# Antibody mutations at a charged surface of a VOC domain protein

The binder covers a helix and nearby loops on a VOC domain-containing protein from Alphaproteobacteria. The helix presents positively charged lysine and arginine, while an adjacent loop is rich in negatively charged glutamate and aspartate.

Target sequence: MANYTAAARSNYFRVKNPKAFRRWCNRLNLDIIQPDEDGPESFFAITPSDDDTGCWPSFHPESDEEIDIHQELAPHLDPRDVAILMQSGHEKLRFITGFATAVHADGRTVSISLRDIYDRAREEFGQDLSITEAIY

Starting antibody Fv: VH: QVQLQQSGPELVRPGVSVKISCKGSGYKFKYGFIHWVKQSHAESLEWIGVIVVKKREPNYNQKFKDKATMTVDISSSTAYLELARLTSEDSAIYYCARESPDDPYIAYWGQGTLVTVSS VL: DIVMTQTPKFLLVSAGDKVTITCKASQSVDDDVTWYQQKPGQSPKLLIYYASSRNAGVPDRFTGSGYGTDFTFTISTVQAEDLAVYFCQQFYSDTETFGGGTKVEIK

This is the structural model for those sequences.
């Protein structure tokens, strides 16, 4: 998508091994955000660092192998925490995207997207209504 | 295939500096992690540090913080180790090494560079 | 720094013998341990990563085990070409450390 623009970031969470996590972030070209010095345990948030689109990576930069970032993140998570990865984007007014995924340390995920609104509207208002898509 | 080619042996006088090179090939050098390791004798390996090539960020073993400087030149795919104010205790084989693409362990080793400090 | 205490320092064995080398970490390093083989005049070579995973091309006779502080490396049936110095390394902490090495000689 030539003109697609996105922003992405996570919430703050703890990790089992900070060294391994920092290495993993560096390999995926992710920047780490840490809160101001808030006590003895380190919390981490992540965002894409070196990407014109601002999207969560779909490939390992070195190997070009396809990845599932949620499945790669899960082993790093402290089991007390849930990671939330959010992304929004747009290509002018042609379309607007937004989605988020919650990641559990055992690999389970829960996801939502802006497109979920169409089904929810039909469930709430009835199936016989006209709902056109918010695209050109 | 991954290869790390180091510069040749150095014979130097005490008190001077030496800079050894490590040229990486067969992988995307920019995304690699280069370690340096000192071997004083057959049963003595000491970790000097690691440099995150993309960010040019070194992390030193405290023992070597005032002795060693790690740098990289991404355009030439070359890592450097500079050793300052050499003494006879610095005589050793110095290895560069590269991490696995996926995990933070050393997987590939250069051939080593012998540094001899003579009086 | 995490100290890796490697024993024994030296083994003289016959071809076909079982070799057992241990590393004990001064604190838990989870499974963040590698084992290297260094043959005379050569660079170290990775054999085992994450305590028990064999690197590609490493023969089945080389095995590793352990978690936490106690790690074991085994050559089930030693061969003449296995003459080398063997090292463990922890990569758990920011400052990585090696064991003191084990020289294995074959009669």
């Amino acid at each position: 998508m030539a003109n697609y623009t996105a922003a992405a970031r996570s919430n703050y969470f703890r990790v089992k091994n900070p060294k391994a996590f920092r290495r993993w972030c560096n390999r995926l070209n992710l920047d780490i955000i840490q809160p101001d010095e808030d006590g003895p345990e380190s919390f981490f948030a992540i965002t894409p660092s070196d990407d014109d689109t601002g999207c969560w990576p779909s490939f390992h930069p070195e190997s070009d192998e396809e990845i599932d970032i949620h499945q790669e993140l899960a082993p790093h998570l402290d089991p007390r925490d849930v990671a939330i990865l959010m992304q929004s984007g747009h290509e002018k007014l042609r379309f607007i995207t937004g989605f988020a995924t919650a990641v559990h340390a055992d690999g389970r995920t829960v996801s939502i997207s802006l497109r979920d609104i169409y089904d929810r509207a039909r469930e709430e208002f009835g199936q016989d209504l006209s709902i056109t898509e918010a695209i050109y | 295939q991954v290869q790390l080619q180091q510069s040749g042996p150095e014979l130097v006088r005490p008190g001077v500096s030496v800079k050894i090179s490590c040229k990486g090939s067969g992988y995307k050098f920019k995304y690699g992690f280069i370690h340096w390791v000192k071997q004083s004798h057959a049963e003595s390996l000491e970790w000097i540090g690691v440099i995150v090539v993309k960010k040019r960020e070194p992390n030193y073993n405290q023992k070597f913080k005032d002795k060693a400087t790690m740098t990289v030149d991404i355009s030439s795919s070359t890592a450097y180790l500079e050793l300052a104010r050499l003494t006879s205790e610095d005589s050793a084989i110095y290895y560069c090494a590269r991490e696995s693409p996926d995990d933070p362990y050393i997987a590939y080793w250069g051939q080593g560079t012998l540094v001899t400090v003579s009086s | 720094d995490i100290v890796m205490t490697q024993t024994p320092k030296f083994l003289l064995v016959s071809a076909g013998d079982k070799v057992t080398i241990t590393c004990k970490a001064s604190q838990s390093v989870d499974d963040d341990v590698t084992w290297y083989q260094q043959k005379p005049g050569q660079s170290p070579k990775l054999l085992i990563y994450y305590a028990s995973s064999r690197n590609a091309g490493v023969p089945d006779r080389f095995t590793g085990s352990g978690y936490g502080t106690d790690f074991t490396f085994t050559i089930s049936t030693v061969q003449a070409e296995d003459l080398a110095v063997y090292f463990c390394q922890q990569f758990y902490s920011d400052t990585e450390t090696f064991g003191g090495g084990t020289k294995v000689e074959i009669k």

Binder residues are marked VH (heavy chain) or VL (light chain) and numbered sequentially along each chain. At the start, VH Glu99 and VL Glu96 face the target's basic Lys19, Arg23 and Arg27, while VH Lys28 and VH Arg98 face its acidic Glu62 and Asp64. Every structure and effect on binding here is computed, not measured.

## VH p.Tyr27Lys/p.Arg98Gly

What happens when CDR-H1 gains a positive charge and CDR-H3 gives one up?

Prediction: The pair is predicted to be neutral, so the starting design remains the running best. Either residue at VH 27 only grazes target Glu62, and VH Gly98 loses the salt bridge to it. The binder shifts, and VH Lys28 loses its bonds to target Pro61 and Asp64. New contacts may compensate: a backbone hydrogen bond between VH Tyr31 and target Asn26, and VH Pro104 resting against target Lys19.

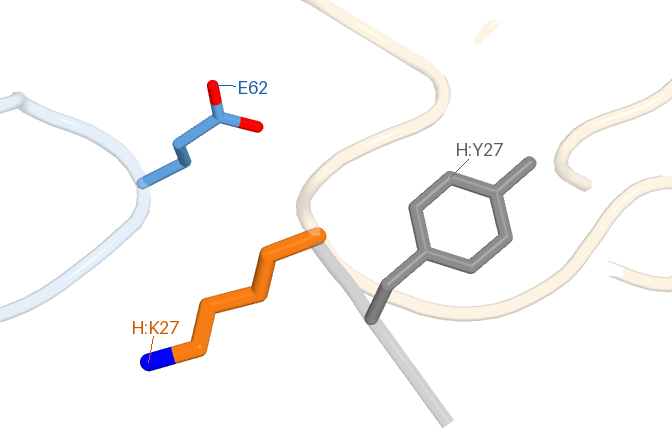
VH p.Tyr27Lys near target Glu62, with the old side chain gray, the new one orange and the target blue. These views use one predicted model apiece and draw its polar contacts as dashes; some don't hold up in repeat predictions, and the text doesn't count them.

## VH p.Asp102Tyr/VL p.Asp94Glu

How does the binder fare with tyrosine and glutamate replacing two aspartates?

Prediction: Predicted affinity is higher, and this mutant becomes the running best. Both aspartates made only marginal contact. VH Tyr102 lies against target His60 and Ser63, hydrogen-bonds to Ser63 and Glu65, and makes a backbone hydrogen bond with Arg27. The longer VL Glu94 meets target Lys19 and forms a salt bridge with Arg22. An uncharged ring with a hydroxyl plausibly suits the acidic loop better than aspartate, though either mutation could supply the gain.

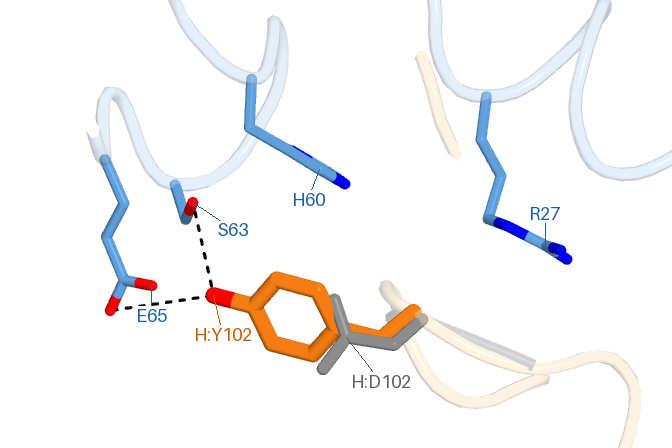
VH p.Asp102Tyr with target Arg27, His60, Ser63 and Glu65.

## VH p.Arg98Tyr/p.Asp103Trp

What follows if two charged CDR-H3 residues become aromatic?

Prediction: The mutant is predicted to be strongly deleterious and is set aside. VH Arg98 paired with target Glu62, while VH Asp103 only brushed target Arg27. The mutant cannot be placed reliably, so lost charge pairing and added bulk are only possible causes.

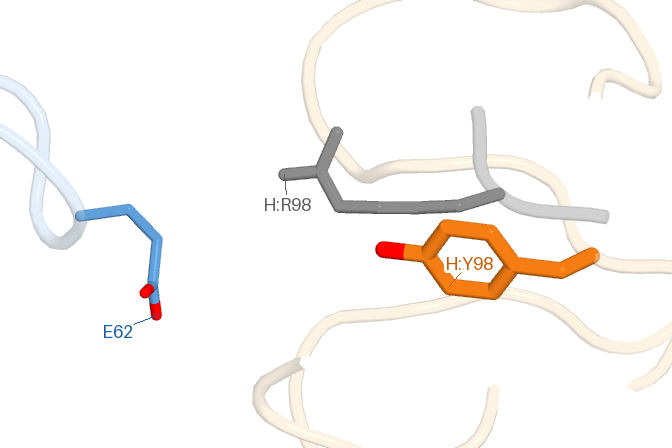
VH p.Arg98Tyr beside target Glu62.

## VL p.Phe91Glu/p.Glu96Gln

Does it matter where CDR-L3 carries a negative charge?

Prediction: Moving it is predicted to weaken binding greatly, and the running best stands. Target Lys19 had a backbone hydrogen bond with VL Phe91 and a salt bridge with VL Glu96. Glutamine cannot keep that bridge, and the new glutamate may be poorly positioned to replace it, but no dependable structure emerges to check this.

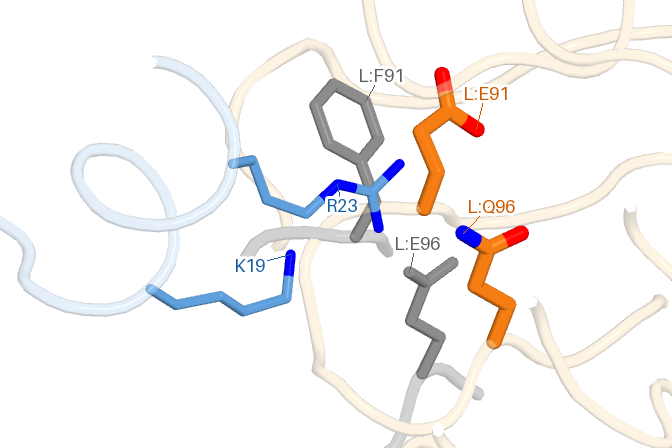
VL p.Phe91Glu/p.Glu96Gln with target Lys19 and Arg23.

## VH p.Glu99Tyr/VL p.Tyr92Thr

What comes of tyrosine facing the target's arginines, together with threonine in CDR-L3?

Prediction: Predicted affinity is far lower, so neither mutation is kept. VH Glu99 formed salt bridges with target Arg23 and Arg27, whereas VL Tyr92 only skimmed target Asn17 and Lys19. Losing the acid is the likelier cause, although the mutant's placement is uncertain.

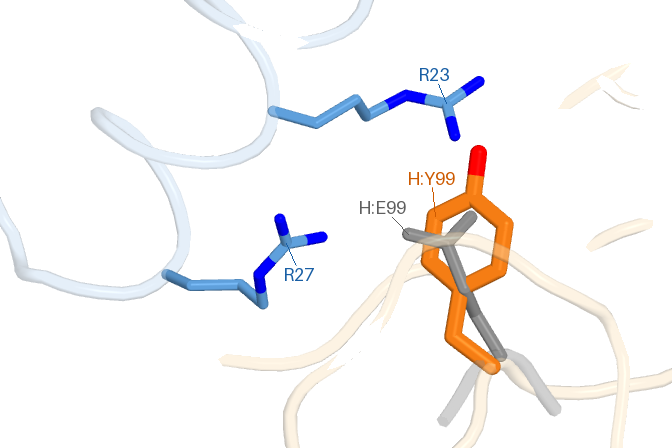
VH p.Glu99Tyr overlaid on the earlier design's pose, with target Arg23 and Arg27.

## VH p.Val52Asn/p.Pro104Asp

What is the effect of making two nonpolar contact residues polar?

Prediction: Predicted affinity is about the same, and the running best is retained. VH Asn52 hydrogen-bonds to target Asn26, where valine simply rested. VH Asp104 keeps proline's contact with target Arg23 and adds a salt bridge to Arg27. Losses elsewhere may cancel these gains: VH Phe33 leaves target Arg27, and VH Lys54 loses its packing with target Asn29 and its bridge to Asp51.

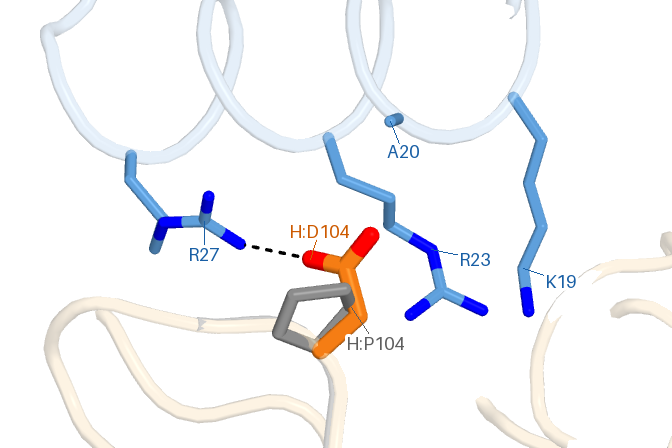
VH p.Pro104Asp with target Lys19, Ala20, Arg23 and Arg27.

## VH p.Lys54Glu/p.Pro101Asn

How does a charge reversal in CDR-H2 combine with asparagine in CDR-H3?

Prediction: The combination is predicted to weaken binding sharply and is dropped. VH Lys54 hydrogen-bonded to target Asn29 and paired with Asp51, while VH Pro101 had a backbone hydrogen bond with target His60. The new contacts are unresolved, but glutamate could repel target Asp51, and asparagine could alter the loop's shape.

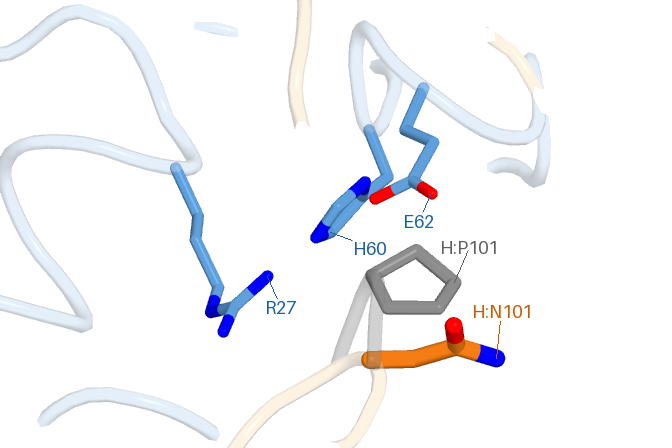
VH p.Pro101Asn with target Arg27, His60 and Glu62.

## VH p.Glu99Ala/VL p.Tyr92Met

What if VH 99 shrinks to alanine while VL 92 becomes methionine?

Prediction: A large fall in affinity is predicted, leaving the running best unchanged. Alanine cannot bridge target Arg23 and Arg27 as VH Glu99 did, while VL Tyr92 had little contact to lose. No trustworthy pose results. Similar outcomes with large and small replacements suggest that the charge at VH 99 matters, though VL 92 changes in both mutants.

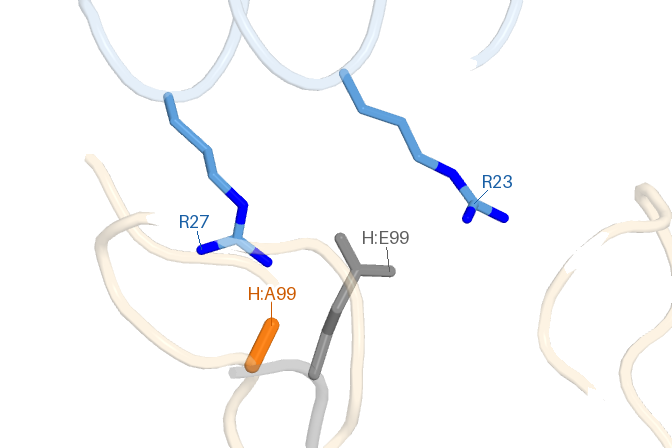
VH p.Glu99Ala facing target Arg23 and Arg27.

## VH p.Arg98Leu/p.Ser100Ile

How do two branched hydrophobic residues fare in CDR-H3?

Prediction: They are predicted to be highly deleterious and are not adopted. VH Leu98 cannot form arginine's salt bridge with target Glu62, and VH Ile100 adds bulk where serine scarcely reached target Arg27. Without a reliable complex, the cause stays open.

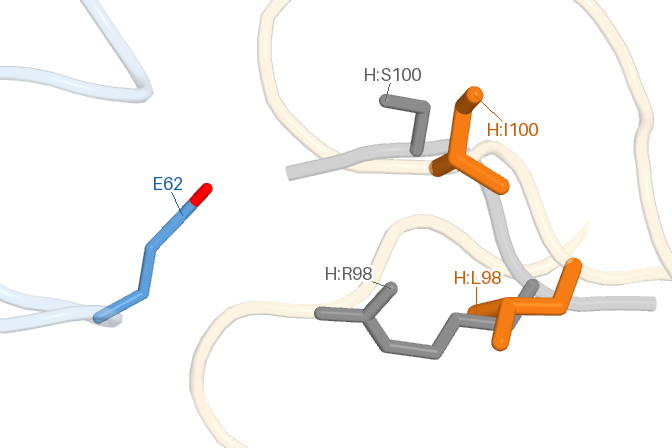
VH p.Arg98Leu/p.Ser100Ile near target Glu62.

## VH p.Lys54Tyr/p.Asp103Trp

What do aromatic rings at VH 54 and VH 103 do?

Prediction: Predicted affinity is much lower, and the running best holds. Tyrosine removes the charge that VH Lys54 offered target Asp51, and tryptophan may crowd a spot where VH Asp103 lightly touched target Arg27. Both ideas are inferences, since the binder finds no convincing position.

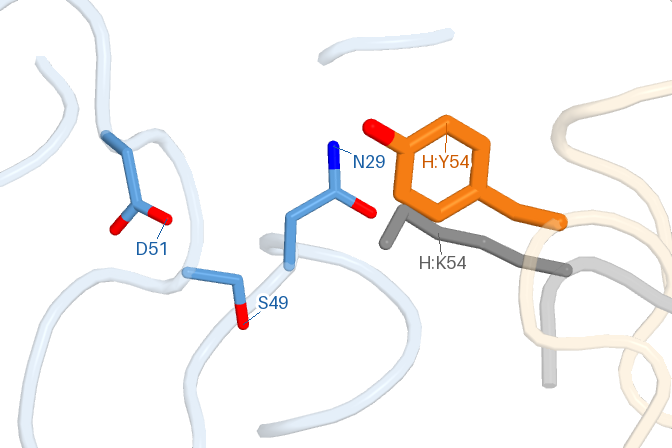
VH p.Lys54Tyr with target Asn29, Ser49 and Asp51.

## VH p.Tyr102Ser/p.Asp103Thr

What happens with two small hydroxyl side chains in mid CDR-H3?

Prediction: This mutant is predicted to weaken binding and is not kept. VH Ser102 only grazes target Arg27 and loses tyrosine's contacts with His60, Ser63 and Glu65. VH Thr103 takes over the backbone hydrogen bond to target Arg27, which apparently does not make up for losing the ring's reach.

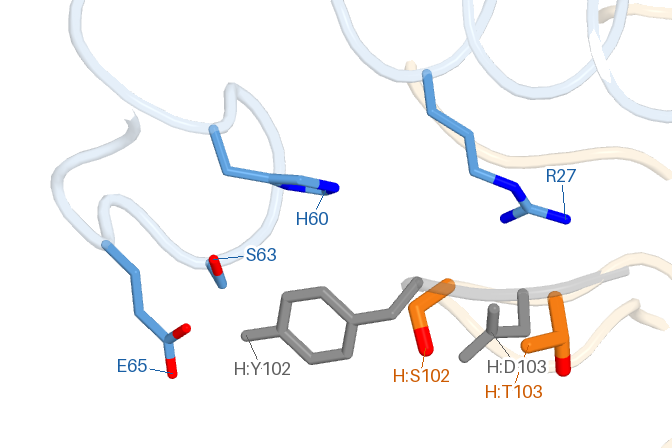
VH p.Tyr102Ser/p.Asp103Thr with target Arg27, His60, Ser63 and Glu65.

## VH p.Lys55Asn/p.Arg98His

How does the design respond when two basic residues become asparagine and histidine?

Prediction: The change is predicted to be deleterious, so the running best stays. VH Lys55 hydrogen-bonded to target Asn26, and VH Arg98 paired with target Glu62. Shorter, largely uncharged replacements may not reach these partners, but the modelled arrangement is too uncertain to tell.

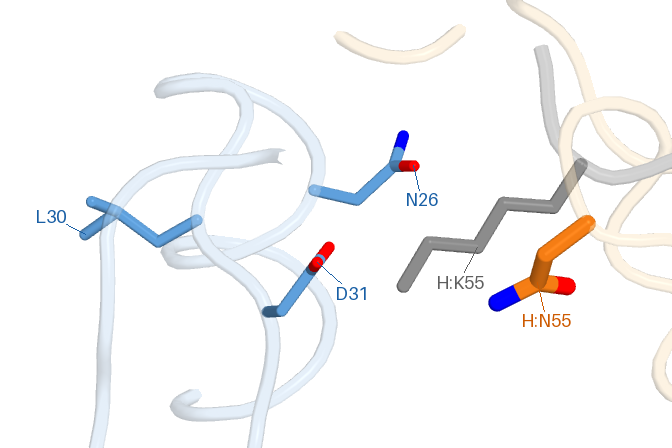
VH p.Lys55Asn with target Asn26, Leu30 and Asp31.

## VH p.Pro101Val/p.Asp103His

What results from placing valine and histidine on either side of VH Tyr102?

Prediction: The pair is predicted to be beneficial, and both mutations enter the running best. VH Val101 lies against target Glu62, whereas proline had a backbone hydrogen bond with His60. VH His103, like aspartate, hardly touches target Arg27. Elsewhere, VH Lys28 gains a hydrogen bond to the backbone of target Glu62, and VH Glu99 settles against target Arg23. The loop may seat better overall, but neither mutation is tested alone.

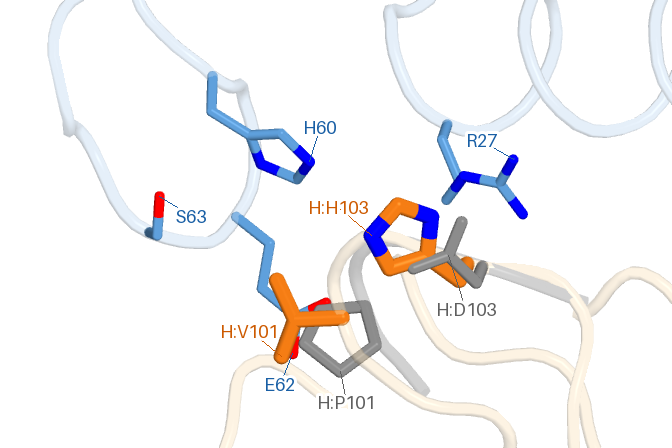
VH p.Pro101Val/p.Asp103His with target Arg27, His60, Glu62 and Ser63.

## VH p.Tyr31Ser/VL p.Glu94Tyr

What if CDR-H1 gives up a tyrosine and CDR-L3 acquires one?

Prediction: Binding is predicted to be far weaker, and the mutant is discarded. VH Ser31 still meets target Glu62 but loses tyrosine's contact with Pro61. VL Tyr94 barely reaches target Lys19, against which glutamate lay. Thinner packing and one less acid near the basic helix may both contribute.

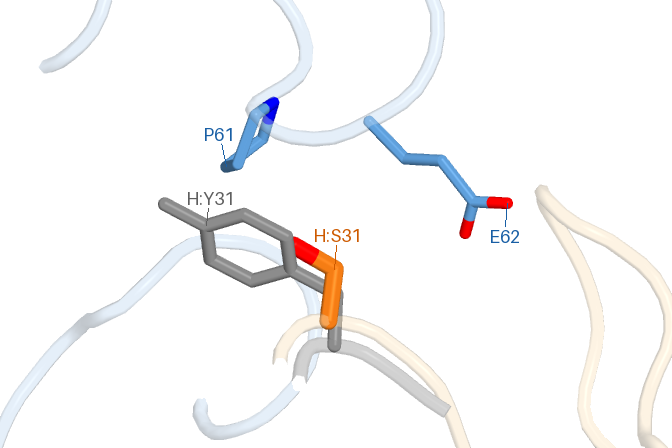
VH p.Tyr31Ser beside target Pro61 and Glu62.

## VH p.Tyr31Glu/p.Arg98Lys

How does glutamate at VH 31 combine with lysine at VH 98?

Prediction: Together they are predicted to strengthen binding, giving a new running best. VH Glu31 covers target Pro61 and Glu62 as tyrosine did, and VH Lys98 preserves the salt bridge to target Glu62. VH Lys54 gains a hydrogen bond to the backbone of target Asn26, and VH Lys55 presses against that residue, while VH Lys28 loses its bond to the backbone of target Glu62. Contacts at the mutated positions do not themselves explain the gain.

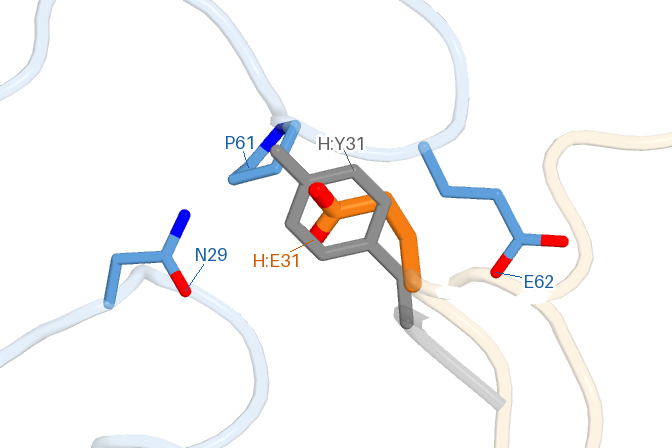
VH p.Tyr31Glu with target Asn29, Pro61 and Glu62.

## VH p.Glu31Tyr/p.Val101Pro

What does restoring the original residues at VH 31 and VH 101 do?

Prediction: Predicted affinity is lower, so both reversions are rejected. VH Tyr31 adds contact with target Asn29, VH Pro101 matches valine's contacts with target His60 and Glu62, and VH Tyr27 now meets target Glu62. However, hydrogen bonds disappear between VH Lys54 and target Asn26 and between VL Tyr92 and target Asn17, as does VH Glu99's packing against target Arg23. These indirect losses may outweigh the gains.

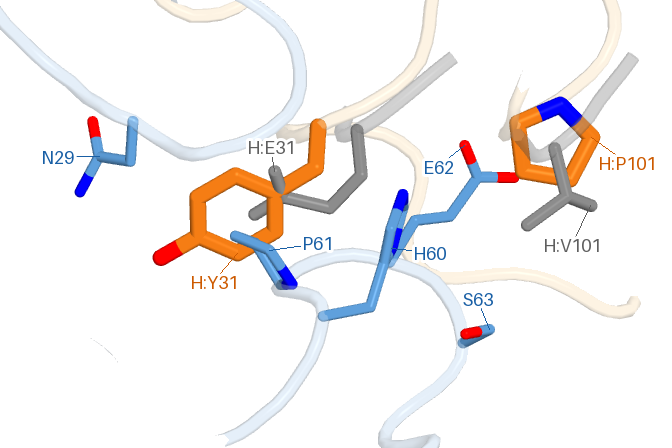
VH p.Glu31Tyr/p.Val101Pro with target Asn29, His60, Pro61, Glu62 and Ser63.

## Which design is the overall best?

It carries VH p.Tyr31Glu/p.Arg98Lys/p.Pro101Val/p.Asp102Tyr/p.Asp103His and VL p.Asp94Glu. Its predicted affinity is far higher than the starting design's, and its interface is modelled with moderate confidence.

Final sequence: VH: QVQLQQSGPELVRPGVSVKISCKGSGYKFKEGFIHWVKQSHAESLEWIGVIVVKKREPNYNQKFKDKATMTVDISSSTAYLELARLTSEDSAIYYCAKESVYHPYIAYWGQGTLVTVSS VL: DIVMTQTPKFLLVSAGDKVTITCKASQSVDDDVTWYQQKPGQSPKLLIYYASSRNAGVPDRFTGSGYGTDFTFTISTVQAEDLAVYFCQQFYSETETFGGGTKVEIK

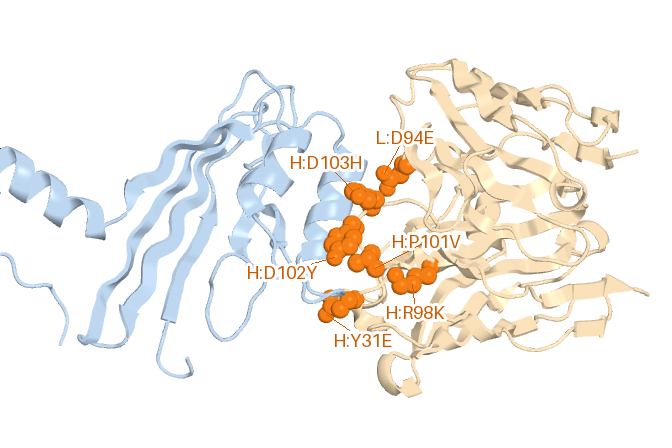
The whole final complex, with the target pale blue, the binder pale orange and side chains that differ from the start as orange spheres.

## What does this target want from a binder?

The predictions favor acids opposite the basic helix: VH Glu99 for target Arg23 and Arg27, and VL Glu94 and VL Glu96 for target Lys19. VH Phe33, VH Val52 and VH Pro104 supply packing along that helix, while VH Lys54 and VH Lys55 offer long hydrogen-bond donors around target Asn26 and Asn29.

At the acidic loop, they favor positive charges, with VH Lys28 facing target Asp64 and VH Lys98 facing target Glu62. The latter bridge is not indispensable, since a mutant containing VH Gly98 shifts and is predicted to be neutral. They also favor tyrosine at VH 102 to reach target His60, Ser63 and Glu65, flanked by VH Val101 and VH His103, and a side chain at VH 31 long enough to cover target Pro61.

The predictions disfavor mutants that remove the helix-facing acids, replace VH Lys54, shrink VH 31 or VH 102 to serine, put tryptophan at VH 103, or put tyrosine, leucine or histidine at VH 98. Because every mutant changes two positions, each single-residue preference remains an inference.